The site on this target, a barstar (barnase inhibitor) domain-containing protein from Micrococcales, poses a mixed chemical problem. Its helices display acids, arginines and histidines beside small hydrophobic patches, while a glycine-rich loop offers mostly backbone. An antibody Fv has to cover that surface without burying polar groups that have no partner. The structures and binding effects described here all come from a computer model, and none is measured.

Target sequence: MGMTAHVRDFRGEILDRGGRDVRELVDAARRAGLPFLANVDEYDDTVFNRMQAAVVADELHELSHRGLGGPIFDEVLQMIGRTQERPHRYLVFNGD

Starting Fv: VH: EVQLQQSGPELVKPGASVKISCKASGYNFTWSVMNWMKQSPEKSLEWIGEIKVYKDEITDNQKFKAKATLTVDKSSSTAYMQLKSLTSEDSAVYYCARGGLKYWGQGTSVTVSS VL: DIVLTQSPASLAVSLGQRATISCRASESLLEHGDNYLQWYQQKPGQPPKVLIYAGSNLQSGVPARFSGSGSGTDFSLNIHPVEEDDIAMYFCQQSLKTPYTFGGGTKLEIK

A model of the two together, with the target as the first chain:
């Protein structure tokens, strides 16, 4: 079982695709009650628009205070940056 | 690879200012957080503050609010810390580090000659 | 500010033995089931390197002879068996509340 993230445009075209499992990140967000990442679904896709993706960046930095970080944070932050470059881009977390 | 390259050592007179740079590479600097720490020879590490680059938002340790000014240049992926009104108590090694404090620069030695 | 008190200030341990370093926080670092306490190793002329995060989690690439335990206000770093490469300063660090703070450090030597 693995959760991954990607960036998608309004037509459903994948613009950036992560390969790392984000489950530890999502589990930590649930324990901390972080409203966007805590609601990532284990089974279905969870979609954040560009404004919500910017809030996810804040949530990632809150989680970094637990010592989480490194490549998975970089991967998701890079994708968040991609959602901010143009309108109608989405950060998507794929459930298992 | 993530790299944080700091500017070189500084030898300065009391009352002067210095500006330390921290050039980032290997990750998205704009969507990141940069921290600054002080390590004096006789003291533990002290957190100076952080800047959330994407928000231009600073959180300071109140102890350093009058001493240190944190800025960034997004176009060059470089964070800066300016220390002013230097005294011998400011002699230390200063580090930049990414949020989460897992990736640190090599340190910048500042020596204030009395 | 949250004060972190490390003990001992220095420690000499024979190769192959156990080293234990204590960190006590002036207030609980436990929030929502997670401890906001990290352990770092620092060798001369180098920046700190994270060993343990969230009280007990081993950082990727760090040898399993390092372990962290404790919760709330009392934390320990254990090194077993101690090796020559472990000669360094060790710091605990809390990340629960700003200003983030560090313990005073513990120097580990081989006797």
């Amino acid at each position: 079982m693995g959760m991954t993230a990607h960036v998608r445009d309004f037509r459903g075209e994948i613009l950036d695709r992560g390969g790392r499992d984000v489950r530890e990140l999502v589990d930590a967000a649930r324990r901390a009650g972080l409203p966007f990442l805590a609601n990532v679904d284990e089974y279905d896709d969870t979609v954040f628009n560009r404004m919500q993706a910017a809030v996810v960046a804040d949530e990632l930095h809150e989680l970094s205070h637990r010592g989480l970080g490194g490549p998975i944070f970089d991967e998701v932050l890079q994708m968040i940056g991609r959602t901010q470059e143009r309108p109608h881009r989405y950060l998507v977390f794929n459930g298992d | 690879e993530v790299q944080l390259q700091q500017s070189g050592p500084e030898l300065v007179k009391p009352g002067a200012s210095v500006k330390i740079s921290c050039k980032a590479s290997g990750y998205n600097f704009t969507w990141s957080v940069m921290n600054w720490m002080k390590q004096s020879p006789e003291k533990s590490l002290e957190w100076i503050g952080e800047i959330k680059v994407y928000k231009d938002e600073i959180t300071d340790n109140q102890k350093f609010k009058a001493k240190a000014t944190l800025t960034v240049d997004k176009s060059s992926s470089t964070a800066y810390m300016q220390l002013k009104s230097l005294t011998s108590e400011d002699s230390a090694v200063y580090y930049c580090a990414r949020g989460g404090l897992k990736y640190w620069g090599q340190g910048t030695s500042v020596t204030v000659s009395s | 500010d949250i004060v972190l008190t490390q003990s001992p200030a220095s420690l000499a341990v024979s190769l192959g033995q156990r080293a234990t370093i204590s960190c006590r926080a002036s207030e609980s670092l436990l929030e929502h089931g997670d401890n906001y306490l990290q352990w770092y190793q620092q060798k001369p002329g180098q920046p700190p390197k994270v060993l343990i995060y969230a009280g007990s989690n081993l950082q990727s690439g760090v040898p399993a002879r390092f372990s962290g335990s404790g919760s709330g206000t009392d934390f320990s770093l254990n090194i077993h068996p101690v090796e020559e490469d472990d000669i360094a300063m060790y710091f605990c660090q809390q990340s629960l509340k700003t200003p983030y703070t560090f313990g005073g450090g513990t120097k580990l030597e081989i006797k």

Numbering is sequential along each chain and follows no antibody scheme. Antibody residues are always marked heavy or light, and unmarked residues belong to the target. Each mutant is built on and compared with the template, meaning the best design so far.

## Mutant 1: light 34 and 53

Light Asp34→Glu lengthens a CDR-L1 acid that forms salt bridges with Arg31 and Arg66, and light Tyr53→Ile replaces a framework ring resting on Gly67. The pair is predicted to be strongly deleterious. The mutant cannot be placed reliably on the target, so there are no contacts to show which replacement is responsible.

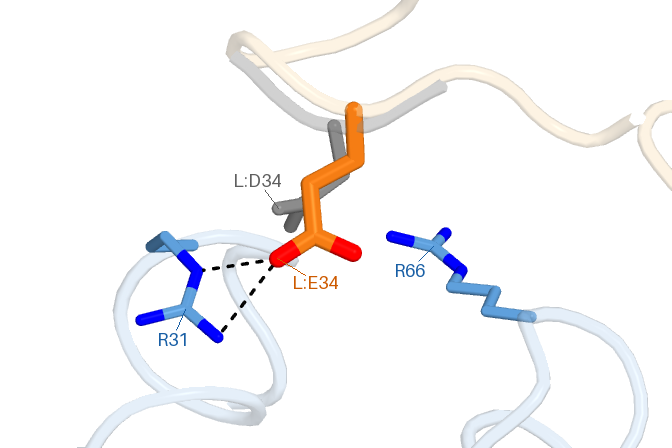
Light Asp34→Glu beside Arg31 and Arg66, with the old side chain in gray, the new one in orange and target residues in blue. Each close-up shows one of several predicted models, with close polar atoms joined by dashes; the discussion ignores those that don't recur across predictions.

## Mutant 2: light 38

Light Gln38→Glu puts a charge on a CDR-L1 residue that only grazes His65, Arg66 and Gly67. The prediction is strongly deleterious, again without a trustworthy binding geometry. Since the shape hardly changes, the cost may lie in partly burying a carboxylate.

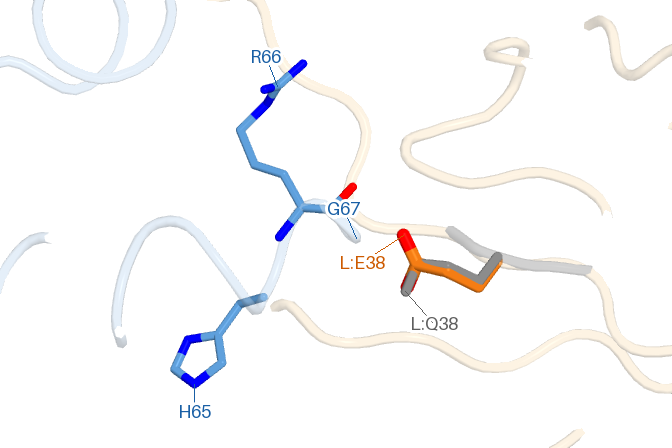
Light Gln38→Glu, laid onto the template's pose, with His65, Arg66 and Gly67.

## Mutant 3: heavy 34 and light 32

Heavy Met34→Ile changes a CDR-H1 residue with no lasting target contact, and light His32→Arg changes one in CDR-L1 that lies against Ala32. Together they are predicted to be beneficial, and this mutant becomes the template.

The arginine still touches Ala32, the isoleucine stays off the target, and light Tyr36 loses its contact with His65. None of this clearly explains the gain.

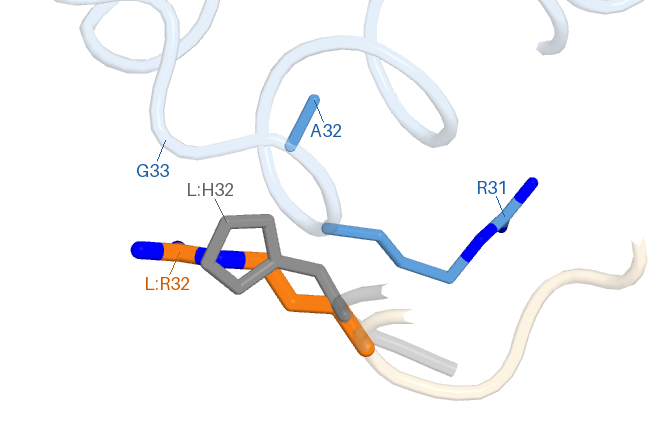
Light His32→Arg near Arg31, Ala32 and Gly33.

## Mutant 4: heavy 100 and light 95

Heavy Gly100→Gln adds a side chain where the CDR-H3 backbone hydrogen-bonds to Ser64. Light Ser95→Gly removes a CDR-L3 side chain that touches His65 and bonds to its backbone. The combination is predicted to be strongly deleterious.

The glutamine lies against Ser64 and Gly69, and the Ser64 bond passes to heavy Gly99. Light Gly95 all but leaves His65, and heavy Lys102 loses its bond to the Gly67 backbone. Either crowding in CDR-H3 or the missing serine bond could be the cause.

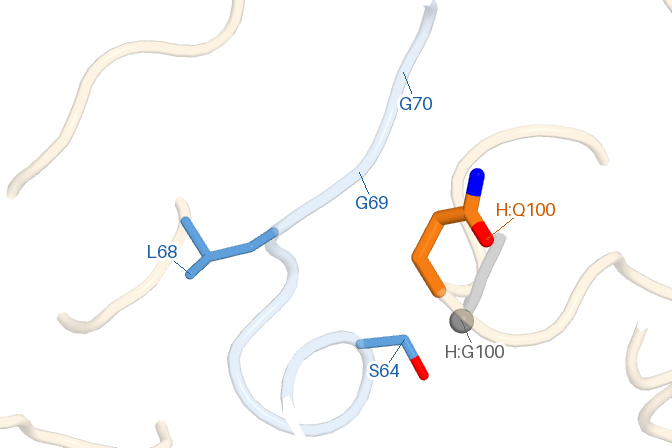
Heavy Gly100→Gln with Ser64, Leu68, Gly69 and Gly70.

## Mutant 5: heavy 99

Heavy Gly99→Leu enlarges a CDR-H3 residue in only glancing contact with Ser64, Gly69 and Phe73. This replacement is predicted to be beneficial and is carried forward. The leucine settles against Gly69 and Phe73, probably filling a partly hydrophobic space that glycine leaves empty.

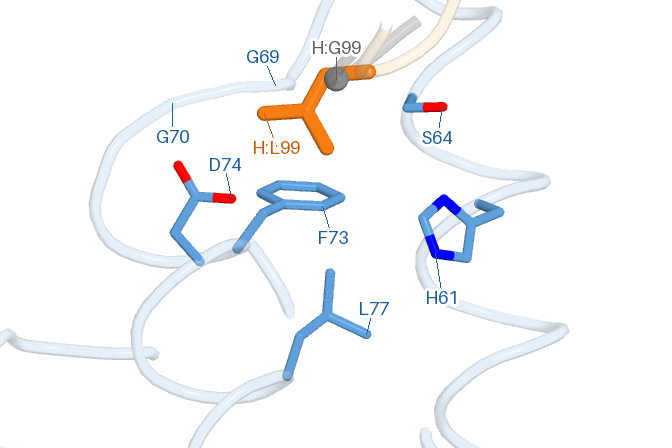
Heavy Gly99→Leu among target residues including Ser64, Gly69, Phe73 and Leu77.

## Mutant 6: heavy 100 and light 34

Heavy Gly100→Ser alters the glycine bonded to Ser64, while light Asp34→Leu removes the acid paired with Arg31 and Arg66. The predicted effect is deleterious.

The serine keeps the backbone bond and presses against Ser64 and His65, whereas the leucine merely touches Arg31. Lost salt bridges and a cramped serine are both candidates, and this mutant cannot separate them.

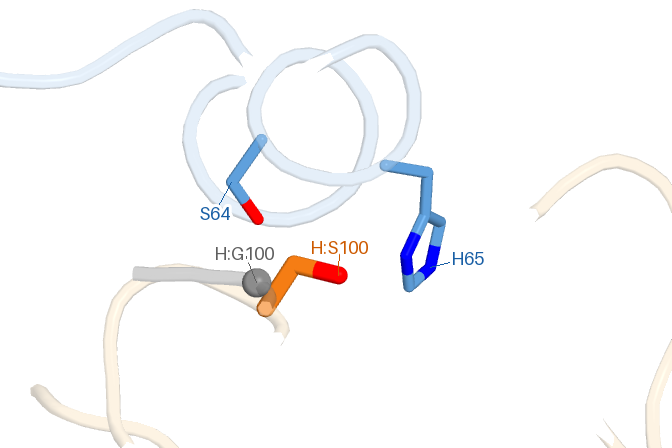
Heavy Gly100→Ser beside Ser64 and His65.

## Mutant 7: light 34

Light Asp34→Gln, on its own, takes the charge from that same partner of Arg31 and Arg66. It is predicted to be neutral, so the template stays.

The glutamine rests on Arg31 with both salt bridges gone, and light Ser95 loses its packing against His65. The bridges seem to be worth little, as is common when water competes for charged groups. That shifts suspicion in mutant 6 toward heavy Ser100, although leucine and glutamine need not behave alike.

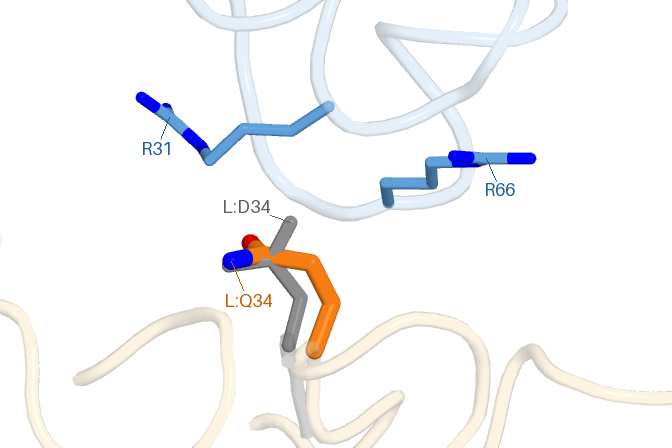
Light Asp34→Gln with Arg31 and Arg66.

## Mutant 8: heavy 35 and 99, light 34

Heavy Asn35→Asp changes a CDR-H1 residue that just reaches His65, heavy Leu99→Asn replaces the leucine on Gly69 and Phe73, and light Asp34→Tyr replaces the arginine-pairing acid. The set comes out neutral in the prediction and is not kept.

Heavy Asp35 hydrogen-bonds to His65, and light Tyr34 to the Arg66 backbone. Heavy Asn99 gives up Phe73 but bonds to Asp74 and the Gly70 backbone. The new polar contacts may roughly offset the lost packing.

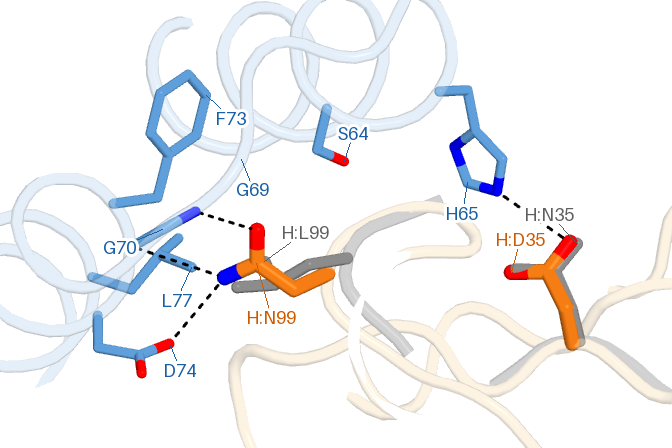
Heavy Leu99→Asn and heavy Asn35→Asp, with target residues including His65, Gly70, Phe73 and Asp74.

## Mutant 9: heavy 28 and 100, light 36

Heavy Asn28→Val changes a CDR-H1 residue skimming Leu77, Gln78 and Gly81. It comes with heavy Gly100→Ser at the Ser64 bond, and with light Tyr36→Trp, where the CDR-L1 tyrosine touches and hydrogen-bonds to Arg66. This mutant is predicted to be deleterious.

The valine meets Gln78, the serine adds a bond to His65, and the tryptophan covers His65 and Arg66 without the tyrosine's bond. Added contacts evidently need not help. The serine shared with mutant 6 again hints at a tight space.

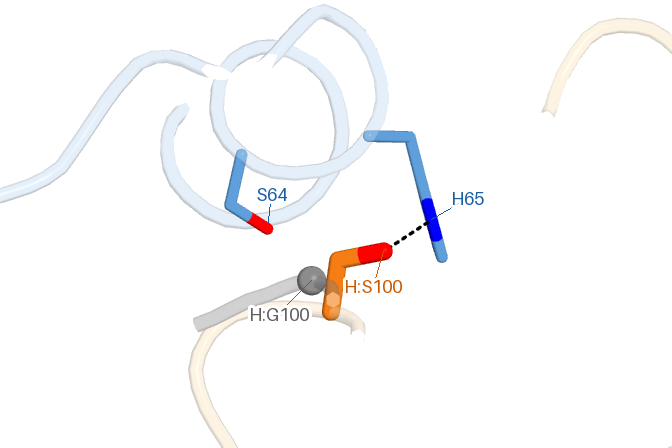
Heavy Gly100→Ser shown with Ser64 and His65.

## Mutant 10: heavy 55 and light 36

Heavy Lys55→His replaces a CDR-H2 lysine salt-bridged to Asp58, and light Tyr36→Ala removes the ring on Arg66. The two are predicted to be neutral, leaving the template unchanged.

The histidine hydrogen-bonds to Asp58, while the alanine no longer reaches the target. Neighbors may compensate, since heavy Lys52 takes over the salt bridge and heavy Leu101 moves against His65.

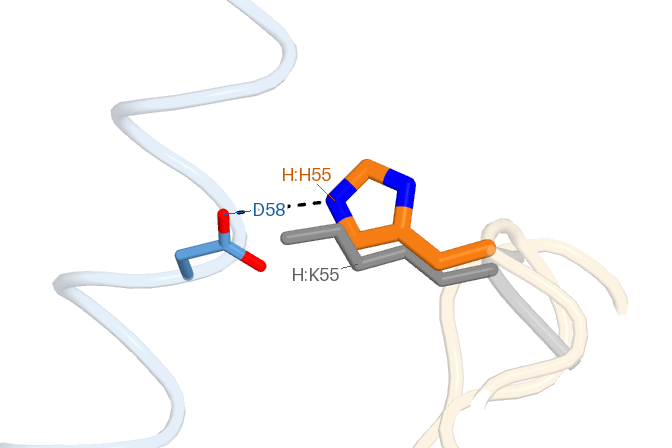
Heavy Lys55→His next to Asp58.

## Mutant 11: heavy 103, light 32 and 36

Heavy Tyr103→Phe trims a CDR-H3 residue at the fringe of Gly69 and Gly70. Light Arg32→Ser shortens a side chain lying on Arg31 and Ala32, and light Tyr36→Arg replaces the tyrosine bonded to Arg66. The trio is predicted to be beneficial, and all three enter the template.

Heavy Phe103 and light Ser32 make only marginal contact. Light Arg36 lies against Arg66 despite their like charges, and heavy Leu101 gains His65. Heavy Gly100 loses its Ser64 bond, and heavy Trp31 its contact with Leu77. Arginines can stack, especially with an acid nearby, but these contacts offer no clear reason for the gain.

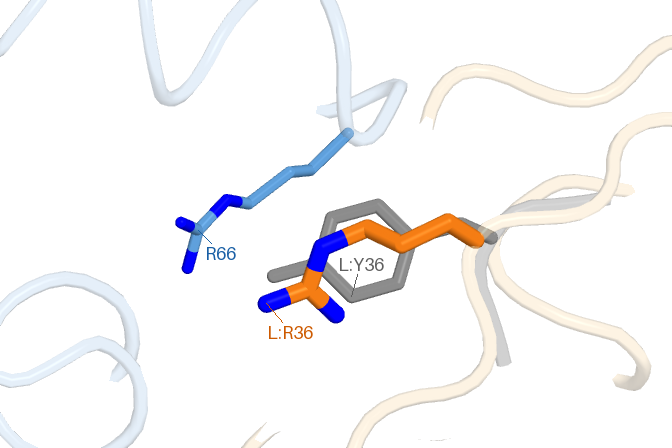
Light Tyr36→Arg beside Arg66.

## Mutant 12: heavy 31 and light 36

Heavy Trp31→Pro replaces a CDR-H1 residue that spans Ala54, Ala57, Ile80 and Gln84 and bonds to His61 through its backbone. Light Arg36→Gln removes the like charge beside Arg66. The result is predicted to be deleterious.

The glutamine stays on Arg66. The proline keeps the His61 bond but covers Leu77, Ile80 and Gly81, and heavy Leu99 loses Gly69, Gly70 and Phe73. Neighbors pick up Ala54 and Gln84, apparently too little to repay the lost packing.

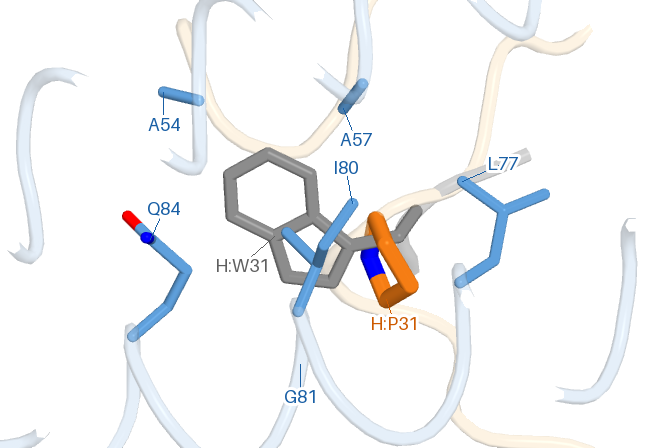
Heavy Trp31→Pro with Ala54, Ala57, Leu77, Ile80, Gly81 and Gln84.

## Mutant 13: heavy 98 and light 95

Heavy Arg98→Trp replaces the CDR-H3 arginine salt-bridged to Asp74, and light Ser95→Ala removes the hydroxyl bonded to the His65 backbone. A strongly deleterious effect is predicted.

The tryptophan finds no stable contact, the alanine touches His65 without bonding, and heavy Lys102 loses its Gly67 bond and its packing on Gly69. The loss of these polar anchors is a likely cause, though the share of each replacement is unknown.

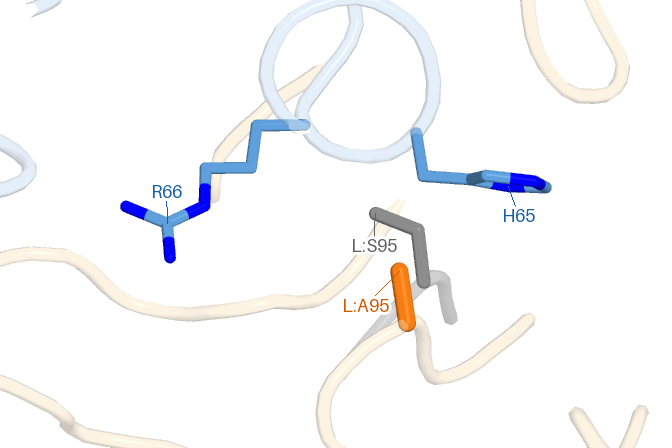
Light Ser95→Ala near His65 and Arg66.

## Mutant 14: heavy 31

Heavy Trp31→Tyr puts a smaller aromatic in place of the indole covering Ala54, Ala57, Ile80 and Gln84. It is predicted to be deleterious.

The tyrosine retains the His61 bond and touches Ile80, Gly81 and Gln84, but misses both alanines. As the only replacement, it suggests that the indole's breadth matters for covering both sides of this patch.

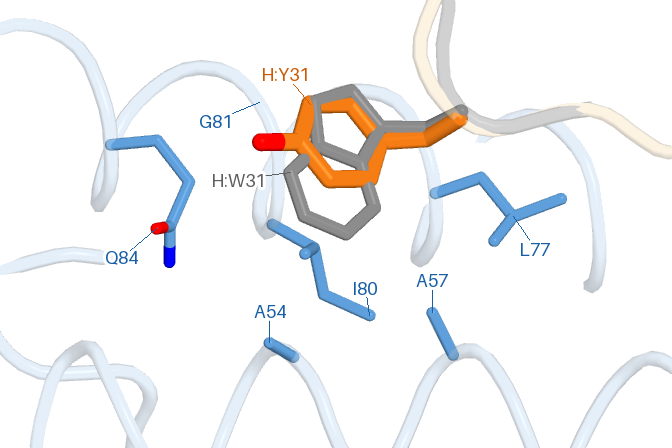
Heavy Trp31→Tyr with Ala54, Ala57, Leu77, Ile80, Gly81 and Gln84.

## Mutant 15: heavy 100 and light 95

Heavy Gly100→Ser changes a glycine that now only brushes Ser64 and His65, and light Ser95→Asp replaces the serine bonded to the His65 backbone. This pairing is predicted to be strongly deleterious.

Heavy Ser100 and light Tyr100 both gain bonds to His65, but light Asp95 makes none, and heavy Leu101 comes off that histidine. A carboxylate cannot donate a hydrogen bond as a hydroxyl does, so an unpaired charge may add to the crowding here.

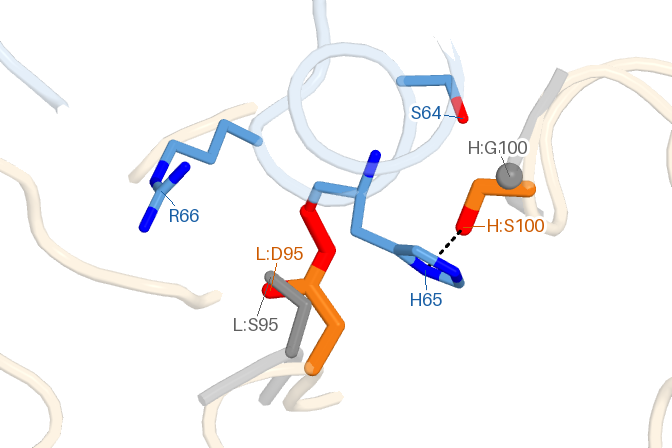
Heavy Gly100→Ser and light Ser95→Asp around Ser64, His65 and Arg66.

## Mutant 16: heavy 31, 99 and 102

Heavy Trp31→Tyr again replaces the indole between the alanines and Ile80. Heavy Leu99→Gln replaces the leucine on Gly69, Gly70 and Phe73, and heavy Lys102→His changes the CDR-H3 lysine bonded to the backbones of Gly67 and Gly69. Taken together, they are predicted to be deleterious.

The tyrosine bonds to Gln84 but loses Ala54 and the His61 bond. The glutamine bonds to Gly70 and Asp74, and the histidine keeps the Gly67 bond but not the one to Gly69. Given mutant 14, the tyrosine alone could account for the decline.

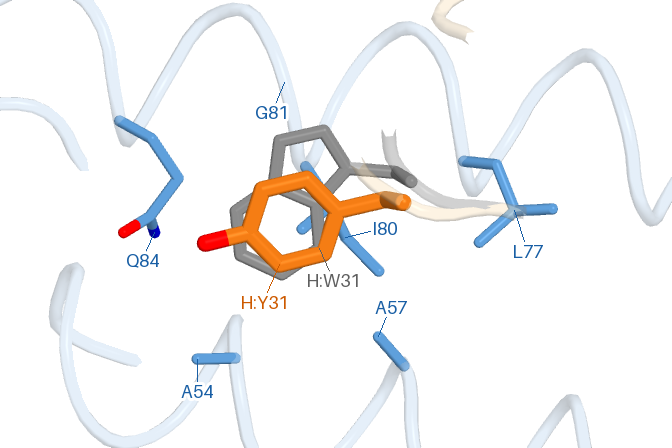
Heavy Trp31→Tyr amid Ala54, Ala57, Leu77, Ile80, Gly81 and Gln84.

## Mutant 17: heavy 50, light 34 and 95

Heavy Glu50→Val replaces a CDR-H2 acid hydrogen-bonded to His65. Light Asp34→Met changes a residue that by now scarcely reaches Arg66, and light Ser95→Glu replaces the serine on the His65 backbone. The prediction is deleterious.

The valine leaves the target, the methionine lies on Arg66, and light Glu95 bonds to His65 but no longer to its backbone. Heavy Leu101 also loses His65, so disruption around that histidine is a plausible cause.

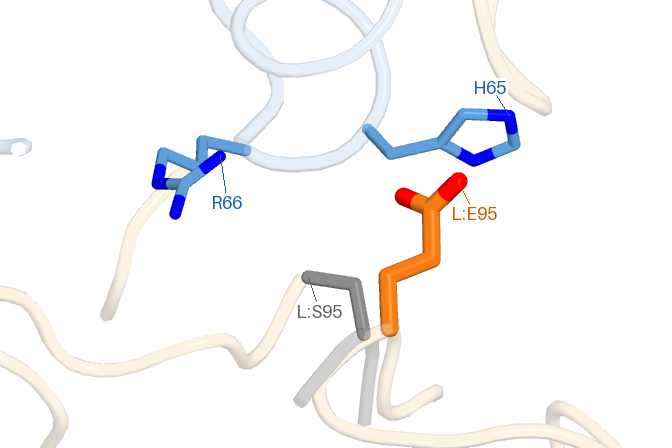
Light Ser95→Glu with His65 and Arg66.

## What the predictions favor

The best design is mutant 11, which has a confidently modelled interface and is predicted to bind far better than the start. Relative to the starting Fv, it carries heavy Met34→Ile, heavy Gly99→Leu, heavy Tyr103→Phe, light His32→Ser (by way of arginine) and light Tyr36→Arg.

Final Fv: VH: EVQLQQSGPELVKPGASVKISCKASGYNFTWSVINWMKQSPEKSLEWIGEIKVYKDEITDNQKFKAKATLTVDKSSSTAYMQLKSLTSEDSAVYYCARLGLKFWGQGTSVTVSS VL: DIVLTQSPASLAVSLGQRATISCRASESLLESGDNRLQWYQQKPGQPPKVLIYAGSNLQSGVPARFSGSGSGTDFSLNIHPVEEDDIAMYFCQQSLKTPYTFGGGTKLEIK

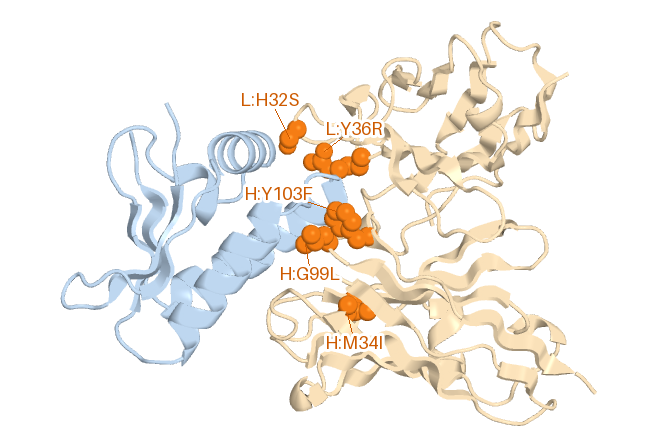
The final complex, with the target in pale blue, the binder in pale orange and side chains that differ from the start as orange spheres.

The clearest preferences come from single replacements. The predictions favor a broad tryptophan at heavy 31, reaching from Ala54 and Ala57 to Ile80 and Gln84, and a side chain such as leucine at heavy 99, filling the space by Gly69 and Phe73. A hydrogen-bonding amide may also serve at heavy 99, but appears only in combinations.

With less certainty, they favor keeping the polar anchors: heavy Arg98 on Asp74, heavy Lys102 on the glycine-rich loop, and heavy Glu50 and the small hydroxyl of light Ser95 on His65. There appears to be more freedom at light 32, 34 and 36, and at heavy 55, where a neighboring lysine can take over Asp58.

The changes to avoid are an acid at light 38, a smaller ring at heavy 31, and the combination of light Glu34 with light Ile53. Heavy Gly100 and light Ser95 are also best left alone: neither is changed in isolation, but every mutant that alters either one is predicted to be deleterious, even when it adds contacts.